# Reading a nanobody interface one step at a time

Target, a DUF192 domain-containing protein from Mesoaciditogaceae: MSEKSREFFAEWLFDHKPEVVVINSIGMVEFFRIPFRISLKYIGNSYLFAVQIEKGERFELEIESDFNALCSDKYDAHTLLIVDSKSSIEIVEDYKV

Starting binder, a nanobody: QVQLVESGGGLVQAGGSLRLSCAASGRVDDINEYGWFRQAPGKEREFVAVVNWDGDFADYAHSVKGRFTISRDNAKNTVYLQMNSLKPEDTAVYYCAVRDFDEFTAQSVYWGQGTQVTVSS

In silico complex, binder last:
């Protein structure tokens, strides 16, 4: 199942224009607005989700290898939702909130 | 503004190999990732492989892991897809794509024209 989620993540990013990333994890909420680069890199038994902001500012979150990725229309916007047991990441196109 | 030109497609027997190339030109300094995608007739386009600009990481669709290798040559602004142990289900039009980084939009994805790969049994 997670191989389908990784494939879906790549397909979504190549078809959409992310403007906002919202991250919820245990004890943490992060909100990022463009400009940024995002990536999801396999690091062995998990993935490293990264948001890089200009001048080397970088946020990283480790995501379980069995994460789910799905589309949502949350916030009246095209949203890619990435979820594992501890965290959710919302990657939002056409952000209106 | 990135232009992409694919080459290397063709007809090959099952078990054979092909190497696809994708030459990038224009504003190549801002490329975040190169990707390969494919679309078989009557199906949606699907992910095949991705490599980031640094070359630090590559990832693959499960159906091609161990058979396909993505690589790049930054001196030539070219990305490659080495396809080994080809199967009839690999038959598709293969597209090169780039995601670039734009300080103001963070949005530009550019696609090549596609190159046909046909694997006969």
């Amino acid at each position: 199942m997670s191989e389908k989620s990784r494939e879906f993540f790549a397909e979504w990013l190549f078809d959409h224009k992310p403007e906002v990333v919202v991250i919820n994890s245990i004890g943490m909420v992060e909100f990022f607005r463009i400009p940024f680069r995002i990536s999801l890199k396999y690091i062995g038994n998990s993935y490293l989700f990264a948001v890089q902001i200009e001048k080397g500012e970088r946020f990283e979150l480790e995501i379980e290898s069995d994460f789910n990725a799905l589309c949502s229309d949350k916030y009246d916007a095209h949203t890619l939702l990435i979820v594992d047991s501890k965290s959710s990441i919302e990657i939002v196109e056409d952000y209106k909130v | 503004q990135v232009q992409l030109v694919e080459s290397g497609g063709g007809l090959v027997q099952a078990g054979g190999s092909l190497r696809l190339s994708c030459a990038a030109s224009g504003r190549v300094d801002d490329i975040n990732e190169y990707g390969w995608f494919r679309q078989a007739p009557g199906k949606e386009r699907e992910f095949v492989a991705v490599v980031n600009w640094d070359g630090d990481f590559a990832d693959y669709a499960h159906s091609v892991k161990g058979r396909f290798t993505i690589s790049r040559d930054n001196a030539k602004n070219t990305v490659y897809l080495q396809m080994n142990s080809l199967k009839p289900e690999d038959t598709a039009v293969y597209y090169c794509a780039v995601r670039d980084f734009d300080e103001f939009t963070a949005q530009s994805v550019y696609w090549g024209q596609g190159t046909q790969v046909t694997v006969s049994s």

Residues were numbered sequentially along each chain as shown. Every structure here was computed, and the verdicts on binding were likewise derived from those predicted structures, not from any experiment.

The nanobody sat against a target helix and the loop and strand beside it. On the helix, the target offered Arg6, Glu7, Ala10, Glu11, Leu13, Phe14 and Asp15, a mix of charge and grease with Phe14 near the middle. The neighboring stretch offered Ile34, Pro35, Phe36, Arg37, Ile38 and Lys41.

The binder's framework covered much of the helix. Its Phe37, Phe47 and Trp111 supplied aromatic surface, and its Arg45 formed a salt bridge with target Asp15. The CDRs did the rest: Asp59 paired with target Arg6, Phe57 lay against Lys41, and CDR3 reached Phe14 and the Ile34 to Ile38 stretch.

Each step changed the best design so far, which we called the template.

## Step 1: p.Arg99Ser

The first mutation, p.Arg99Ser, fell in CDR3. It was expected to reduce affinity. In the template, binder Arg99 lay against target Leu13 and Phe14, and its side chain hydrogen-bonded to the backbone of Ile38. The model could not place Ser99 reliably. Serine is probably too small to cover the same ground. The template kept Arg99.

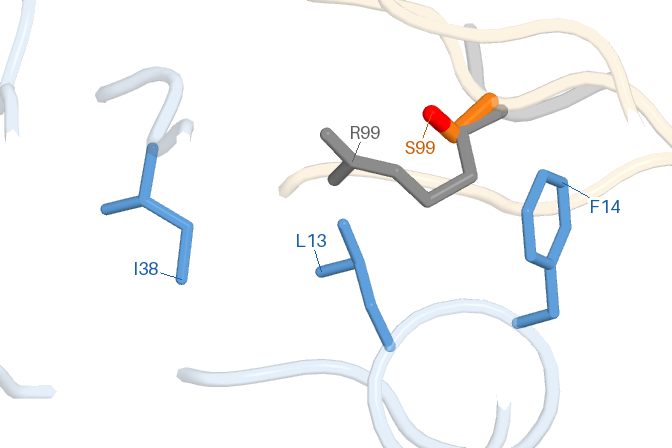
Close-up of p.Arg99Ser, with the old side chain gray, the new one orange and target residues Leu13, Phe14 and Ile38 blue. Each close-up shows one of several predicted models, with close polar atoms joined by dashes; the text goes by what most predictions agree on, which may be fewer bonds.

## Step 2: p.Ala97Arg

Next came p.Ala97Arg, also in CDR3. The mutation was predicted to be severely harmful. Ala97 had rested against target Phe14, a small apolar side chain beside an aromatic one. For Arg97 there was no dependable pose. A likely reason is that a long, charged side chain suits this greasy contact badly. The template was unchanged.

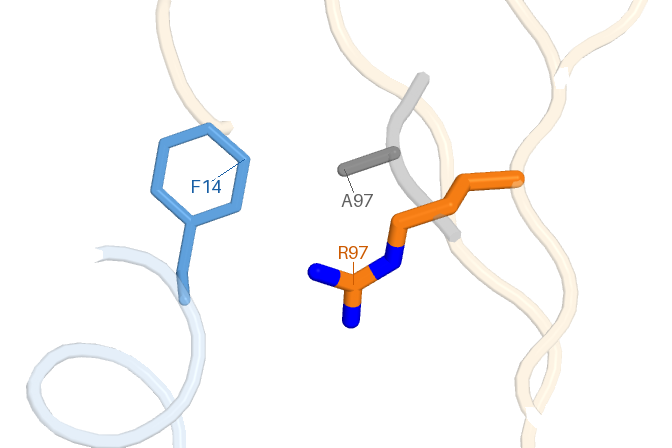
Close-up of p.Ala97Arg near target residue Phe14.

## Step 3: p.Phe101Ile

This step carried p.Phe101Ile, again in CDR3. It was predicted to be harmless, with affinity about level. Phe101 had touched target Pro35, Phe36 and Arg37, whereas Ile101 kept only the contact with Arg37. Isoleucine is still hydrophobic, which may be why the smaller contact cost so little. With no gain to bank, Phe101 stayed in the template.

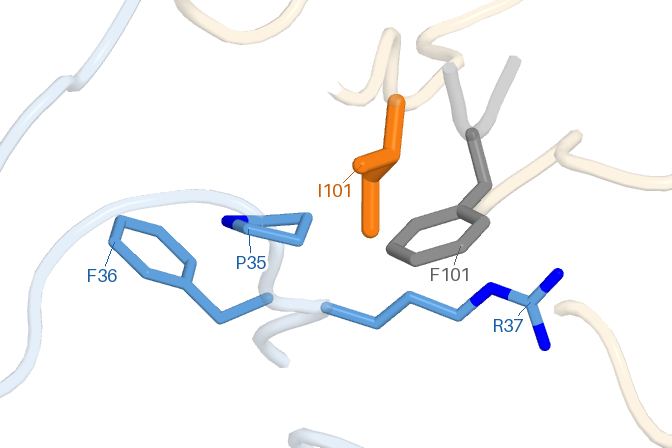
Close-up of p.Phe101Ile with target residues Pro35, Phe36 and Arg37.

## Step 4: p.Gly35Glu and p.Phe57Tyr

Two mutations arrived together: p.Gly35Glu in CDR1 and p.Phe57Tyr in CDR2. Predicted affinity fell. Gly35 had made only a slight contact with target Phe14, while Phe57 lay against Lys41. Neither replacement was placed with confidence. Added bulk at position 35 may have been the trouble, but the pair was not separated here. Neither mutation was carried forward.

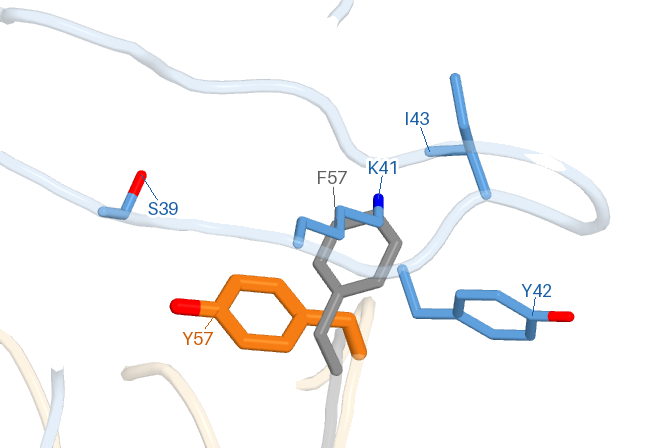
Close-up of p.Phe57Tyr with target residues Ser39, Lys41, Tyr42 and Ile43.

## Step 5: p.Gly35Arg and p.Asp59Glu

Here p.Gly35Arg in CDR1 was joined by p.Asp59Glu in CDR2. The double mutant was expected to be a weaker binder. Gly35 sat lightly by target Phe14, and Asp59 held a salt bridge with Arg6. The poses of both new side chains were uncertain. Glutamate keeps the negative charge but is longer, and Arg35 adds bulk; either could have contributed. The template kept Gly35 and Asp59.

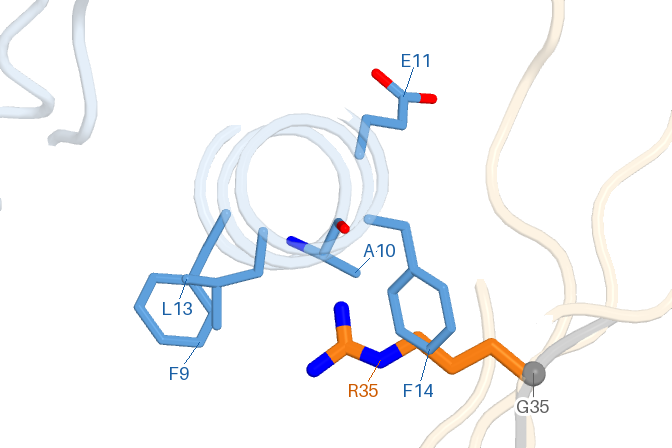
Close-up of p.Gly35Arg, laid onto the earlier design's pose, with target residues Phe9, Ala10, Glu11, Leu13 and Phe14.

## Step 6: p.Phe57Val, p.Asp59Met and p.Phe101Tyr

Three mutations were combined: p.Phe57Val and p.Asp59Met in CDR2, and p.Phe101Tyr in CDR3. Together they were predicted to be harmful. The old side chains had met target Lys41, Arg6 and the Pro35 to Arg37 stretch, in that order. None of the new ones could be located reliably. Methionine has no charge to offer Arg6, a plausible part of the loss, though the trio cannot be untangled. All three were dropped.

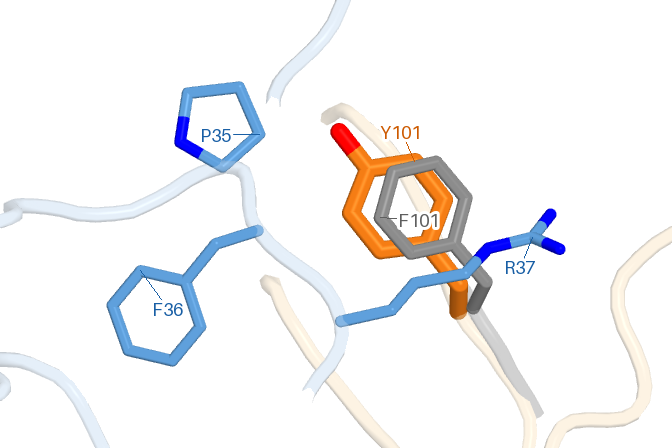
Close-up of p.Phe101Tyr with target residues Pro35, Phe36 and Arg37.

## Step 7: p.Glu33Ser

The mutation was p.Glu33Ser, in CDR1. Predicted affinity fell. Glu33 had only grazed target Phe14 and Ser39, and Ser33 had no trustworthy pose. Such light contacts do not account for the drop. The step did remove a negative charge, but whether that mattered is open. Glu33 remained in the template.

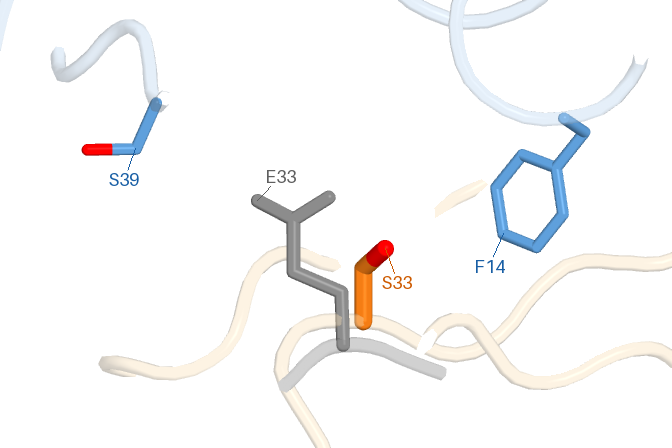
Close-up of p.Glu33Ser with target residues Phe14 and Ser39.

## Step 8: p.Arg99Asp

Back at position 99 in CDR3, the mutation was p.Arg99Asp. It was expected to yield a weaker binder. Arg99 had covered target Leu13 and Phe14 and hydrogen-bonded to the Ile38 backbone; no reliable contacts could be read for Asp99. Aspartate is shorter and carries the opposite charge, so it probably could not stand in for arginine. The template held.

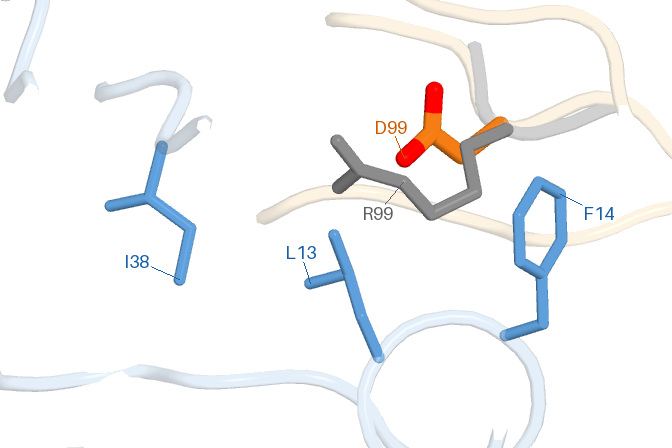
Close-up of p.Arg99Asp with target residues Leu13, Phe14 and Ile38.

## Step 9: p.Arg99Phe

The same position then received p.Arg99Phe. This, too, was predicted to be harmful. Phenylalanine might seem a fair match for target Leu13 and Phe14, yet its pose was not dependable. It has no polar group with which to replace the hydrogen bond to the Ile38 backbone, which may explain the loss. Arg99 stayed.

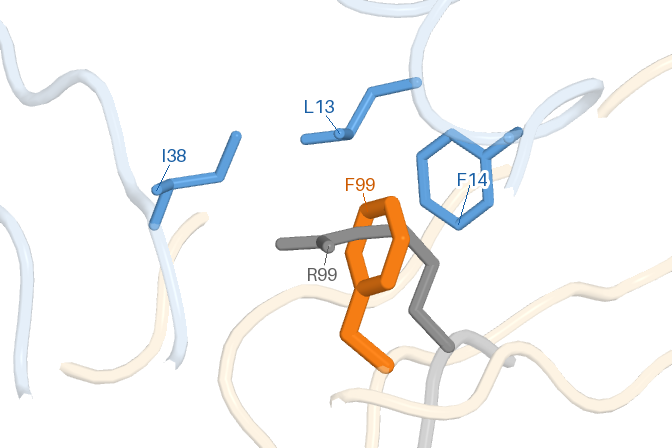
Close-up of p.Arg99Phe with target residues Leu13, Phe14 and Ile38.

## Step 10: p.Val50Gly, p.Arg99Tyr and p.Phe104Leu

This triple change joined p.Val50Gly in CDR2 to p.Arg99Tyr and p.Phe104Leu in CDR3. It was expected to reduce affinity. Val50 had lain against target Phe14, Arg99 had made its usual contacts with Leu13, Phe14 and Ile38, and Phe104 had no steady partner. The new side chains were not confidently placed. Glycine gives up Val50's hydrophobic side chain, one possible cost among several. The template was left alone.

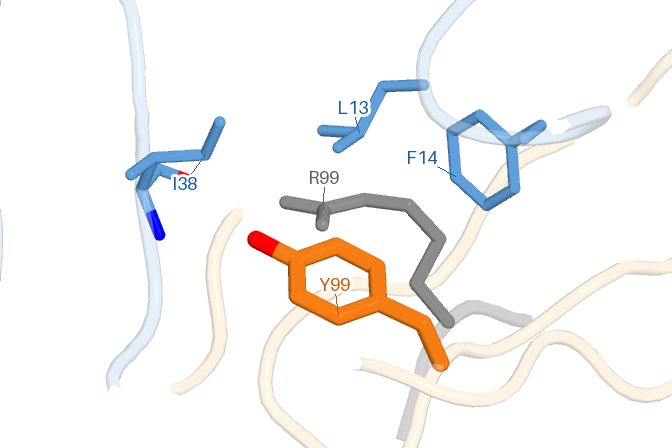
Close-up of p.Arg99Tyr with target residues Leu13, Phe14 and Ile38.

## Step 11: p.Arg99Tyr

Now p.Arg99Tyr was tested by itself. Predicted affinity fell, so this mutation alone was enough to weaken the modelled binder. Arg99's contacts with target Leu13 and Phe14, and its hydrogen bond to the Ile38 backbone, had no dependable counterpart from Tyr99. Tyrosine is aromatic and partly polar but lacks arginine's charge and flexible length, a likely shortfall. The template retained Arg99.

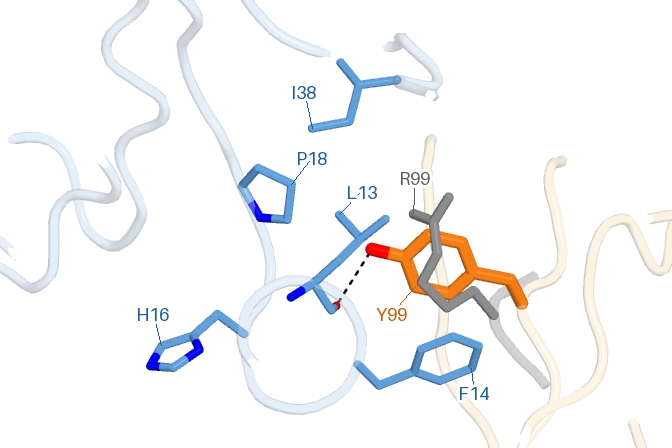
Close-up of p.Arg99Tyr with target residues Leu13, Phe14, His16, Pro18 and Ile38.

## Step 12: p.Asn32Asp and p.Ala106Gly

Two mutations were paired: p.Asn32Asp in CDR1 and p.Ala106Gly in CDR3. The pair was expected to be a stronger binder. Asn32 had already touched target Arg37; Asp32 kept that contact and added a salt bridge. Ala106 had leaned on Ile34, while Gly106 only skimmed Ile34, Pro35 and Phe36. The new charge pairing is the readier explanation, though the two were never separated. Both mutations entered the template.

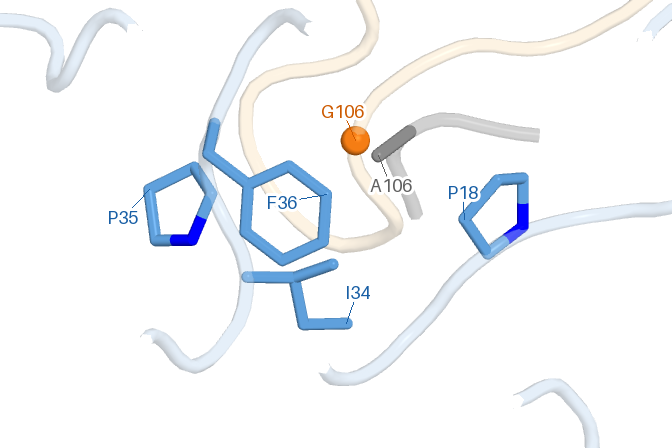
Close-up of p.Ala106Gly with target residues Pro18, Ile34, Pro35 and Phe36.

## Step 13: p.Arg99Glu and p.Phe101Ile

On the updated template, CDR3 received p.Arg99Glu and p.Phe101Ile. Predicted affinity fell sharply. Arg99 had met target Leu13, Phe14 and the Ile38 backbone, and Phe101 now reached Glu54 as well as Pro35, Phe36 and Arg37. Neither replacement had a reliable pose. Because p.Phe101Ile had looked harmless alone in the earlier template, the reversed charge at 99 is the likelier problem, but this is not proven. Neither was kept.

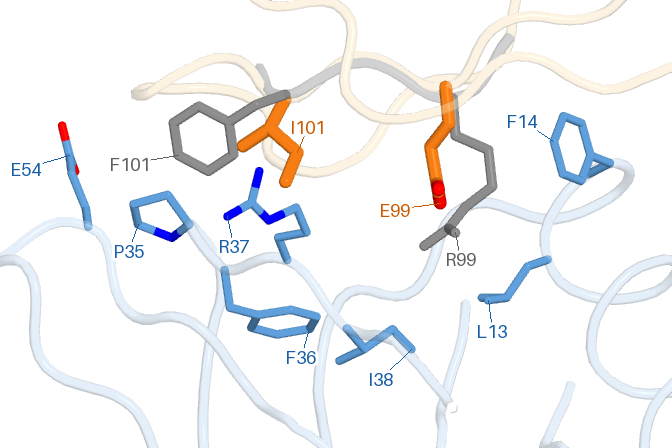
Close-up of p.Arg99Glu and p.Phe101Ile with target residues Leu13, Phe14, Pro35, Phe36, Arg37, Ile38 and Glu54.

## Step 14: p.Asp30Leu, p.Gly35Phe and p.Phe101Tyr

The mutations were p.Asp30Leu and p.Gly35Phe in CDR1, with p.Phe101Tyr in CDR3. As a set they were predicted to be severely harmful. Asp30 had formed a salt bridge with target Arg37, Gly35 had lightly met Phe14, and Phe101 had spanned Pro35 to Arg37 and reached Glu54. The new poses could not be trusted. Leucine cannot pair with Arg37's charge, which probably hurt, but the other two changes may have contributed. The template did not move.

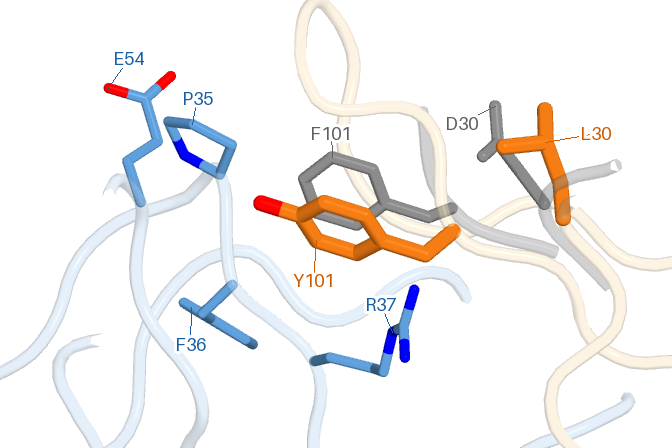
Close-up of p.Asp30Leu and p.Phe101Tyr with target residues Pro35, Phe36, Arg37 and Glu54.

## Step 15: p.Asp30Gln, p.Asp59Tyr and p.Gly106Val

This set held p.Asp30Gln in CDR1, p.Asp59Tyr in CDR2 and p.Gly106Val in CDR3. It was expected to be a far weaker binder. Asp30 and Asp59 had formed salt bridges with target Arg37 and Arg6, and Gly106 had lightly brushed Ile34, Pro35 and Phe36. No new side chain was placed with confidence. Losing two negative charges opposite two arginines is a reasonable suspicion, not an isolated cause. The template carried on unchanged.

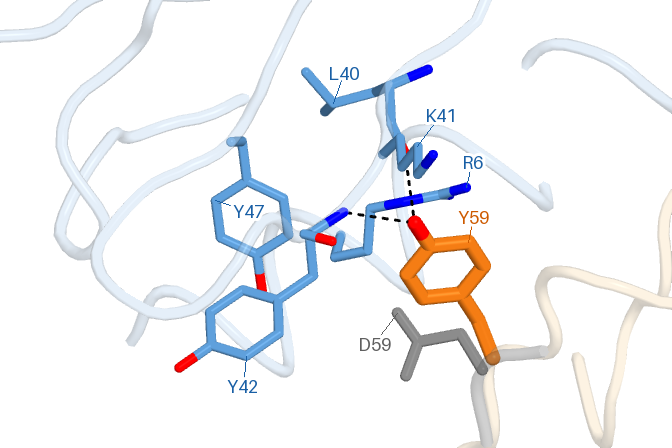
Close-up of p.Asp59Tyr with target residues Arg6, Leu40, Lys41, Tyr42 and Tyr47.

## Step 16: p.Tyr34Glu

A single mutation, p.Tyr34Glu, was made in CDR1. It was predicted to be helpful. Tyr34 had made a marginal contact with target Phe14, and Glu34 had no steady contact at all. The interface therefore does not explain the gain, and we should leave it at that. Glu34 joined Asp32 and Gly106 in the template.

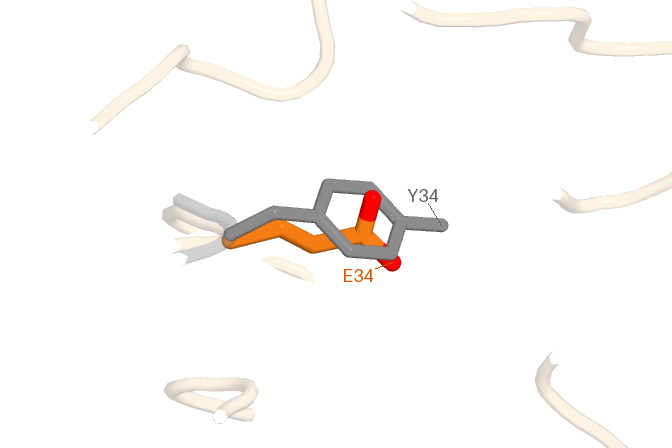
Close-up of p.Tyr34Glu, with no target residue close enough to be drawn.

## Step 17: p.Phe101Asn, p.Thr105Gly and p.Ser108Tyr

Three CDR3 mutations came together: p.Phe101Asn, p.Thr105Gly and p.Ser108Tyr. Predicted affinity fell. Asn101 kept only faint contact with target Phe36 and Arg37 and lost Pro35. Gly105, like Thr105, made only light contact, while Tyr108 gained one with Lys17. Elsewhere, binder Phe37 let go of Ala10. Swapping a hydrophobic side chain for a polar one at 101 may have outweighed the gain at Lys17. None was adopted.

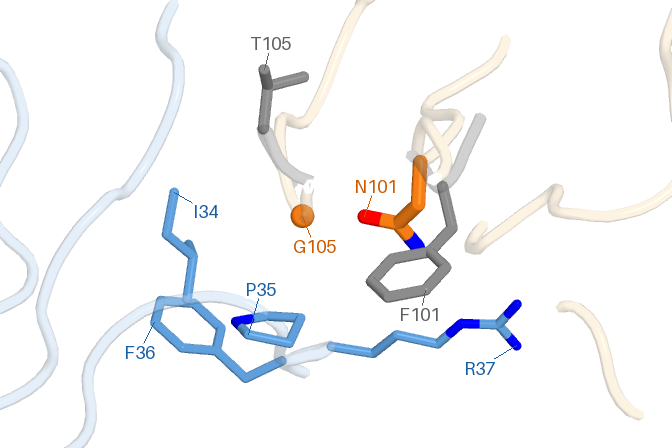
Close-up of p.Phe101Asn and p.Thr105Gly with target residues Ile34, Pro35, Phe36 and Arg37.

## Step 18: p.Phe101Asn and p.Glu103Asp

CDR3 changed again, with p.Phe101Asn and p.Glu103Asp. The pair was expected to reduce affinity. Asn101 once more held only weakly to target Phe36 and Arg37. Position 103 scarcely changed, with a slight touch on Pro35 before and after. The salt bridge between binder Asp30 and Arg37 also disappeared. Poorer hydrophobic contact at 101 fits the result, as does the lost charge pair. Both mutations were set aside.

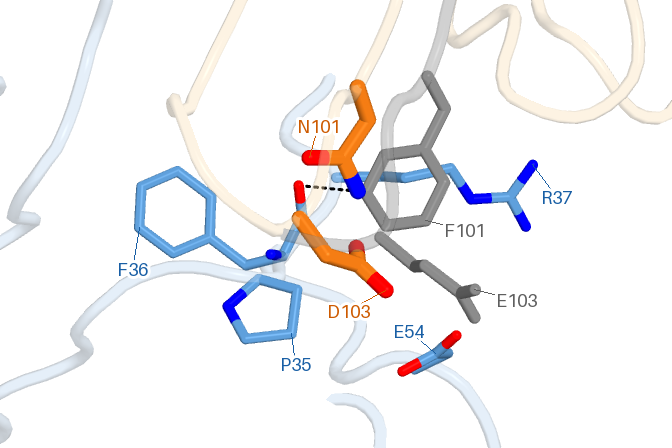
Close-up of p.Phe101Asn and p.Glu103Asp with target residues Pro35, Phe36, Arg37 and Glu54.

## Step 19: p.Asn52Ala, p.Phe57Tyr and p.Ser108Tyr

The mutations were p.Asn52Ala and p.Phe57Tyr in CDR2 and p.Ser108Tyr in CDR3. Together they were expected to enhance affinity. Tyr57 stayed against target Lys41, as Phe57 had. Positions 52 and 108 had no steady target contact before or after. Nearby, binder Asp56 gained a salt bridge with Lys41, a plausible source of the benefit, though no single mutation can claim it. All three were carried forward.

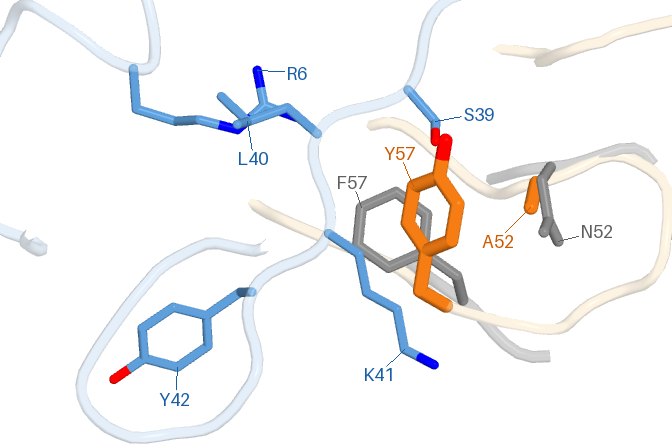
Close-up of p.Asn52Ala and p.Phe57Tyr with target residues Arg6, Ser39, Leu40, Lys41 and Tyr42.

## The design we ended with

The Step 19 design was the overall best. It was predicted to be a far stronger binder than the start, and it carried Asp32, Glu34, Ala52, Tyr57, Gly106 and Tyr108.

Final binder: QVQLVESGGGLVQAGGSLRLSCAASGRVDDIDEEGWFRQAPGKEREFVAVVAWDGDYADYAHSVKGRFTISRDNAKNTVYLQMNSLKPEDTAVYYCAVRDFDEFTGQYVYWGQGTQVTVSS

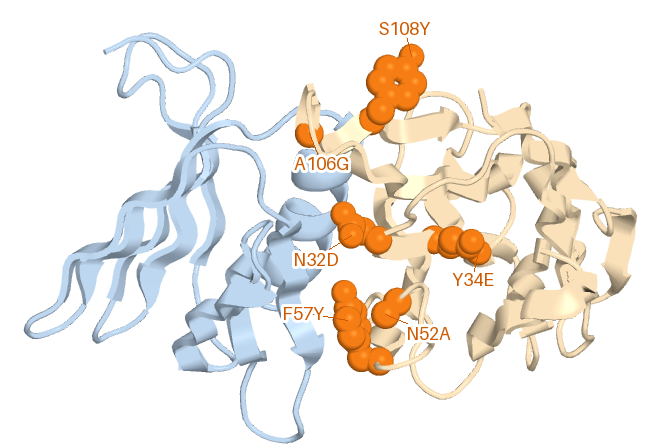
The whole final complex, with the target pale blue, the binder pale orange and the side chains that differ from the start shown as orange spheres.

## What this target wants from a binder

The predictions favored acids opposite the target's basic residues. Asp30 and Asp32 faced Arg37, Asp59 faced Arg6, and Asp56 faced Lys41. Replacements at 30 and 59 always came in weaker groups, so their separate costs remain unknown; the gain with Asp32 also came with Gly106.

Position 99 gave the clearest lesson: keep arginine. Serine, aspartate, phenylalanine and tyrosine each lowered predicted affinity alone, and glutamate did so in a pair. The site seemed to want length, positive charge and hydrogen bonding together.

Against Phe14, position 97 favored small alanine over arginine. Gly35 is best left alone, since every larger residue there belonged to a weaker group. Position 101 favored a hydrophobic side chain: isoleucine held level, while asparagine appeared in two weaker groups. Tyrosine there remains unresolved. Position 57 suited an aromatic residue beside Lys41, with tyrosine appearing in both a weaker and a stronger group.

In the framework, Phe37, Phe47 and Trp111 covered the helix and Arg45 paired with Asp15. These were never varied, so their value is inferred from contacts alone. Glu33 is worth keeping and Glu34 worth adopting, even though contacts explain neither.

What to avoid, then, is a reversed charge at 99, a bulky charged residue at 97 and the loss of acids facing Arg6 or Arg37. One blemish remained: binder Glu103 sat near target Glu54, like charge beside like, and the one change tried there kept that charge.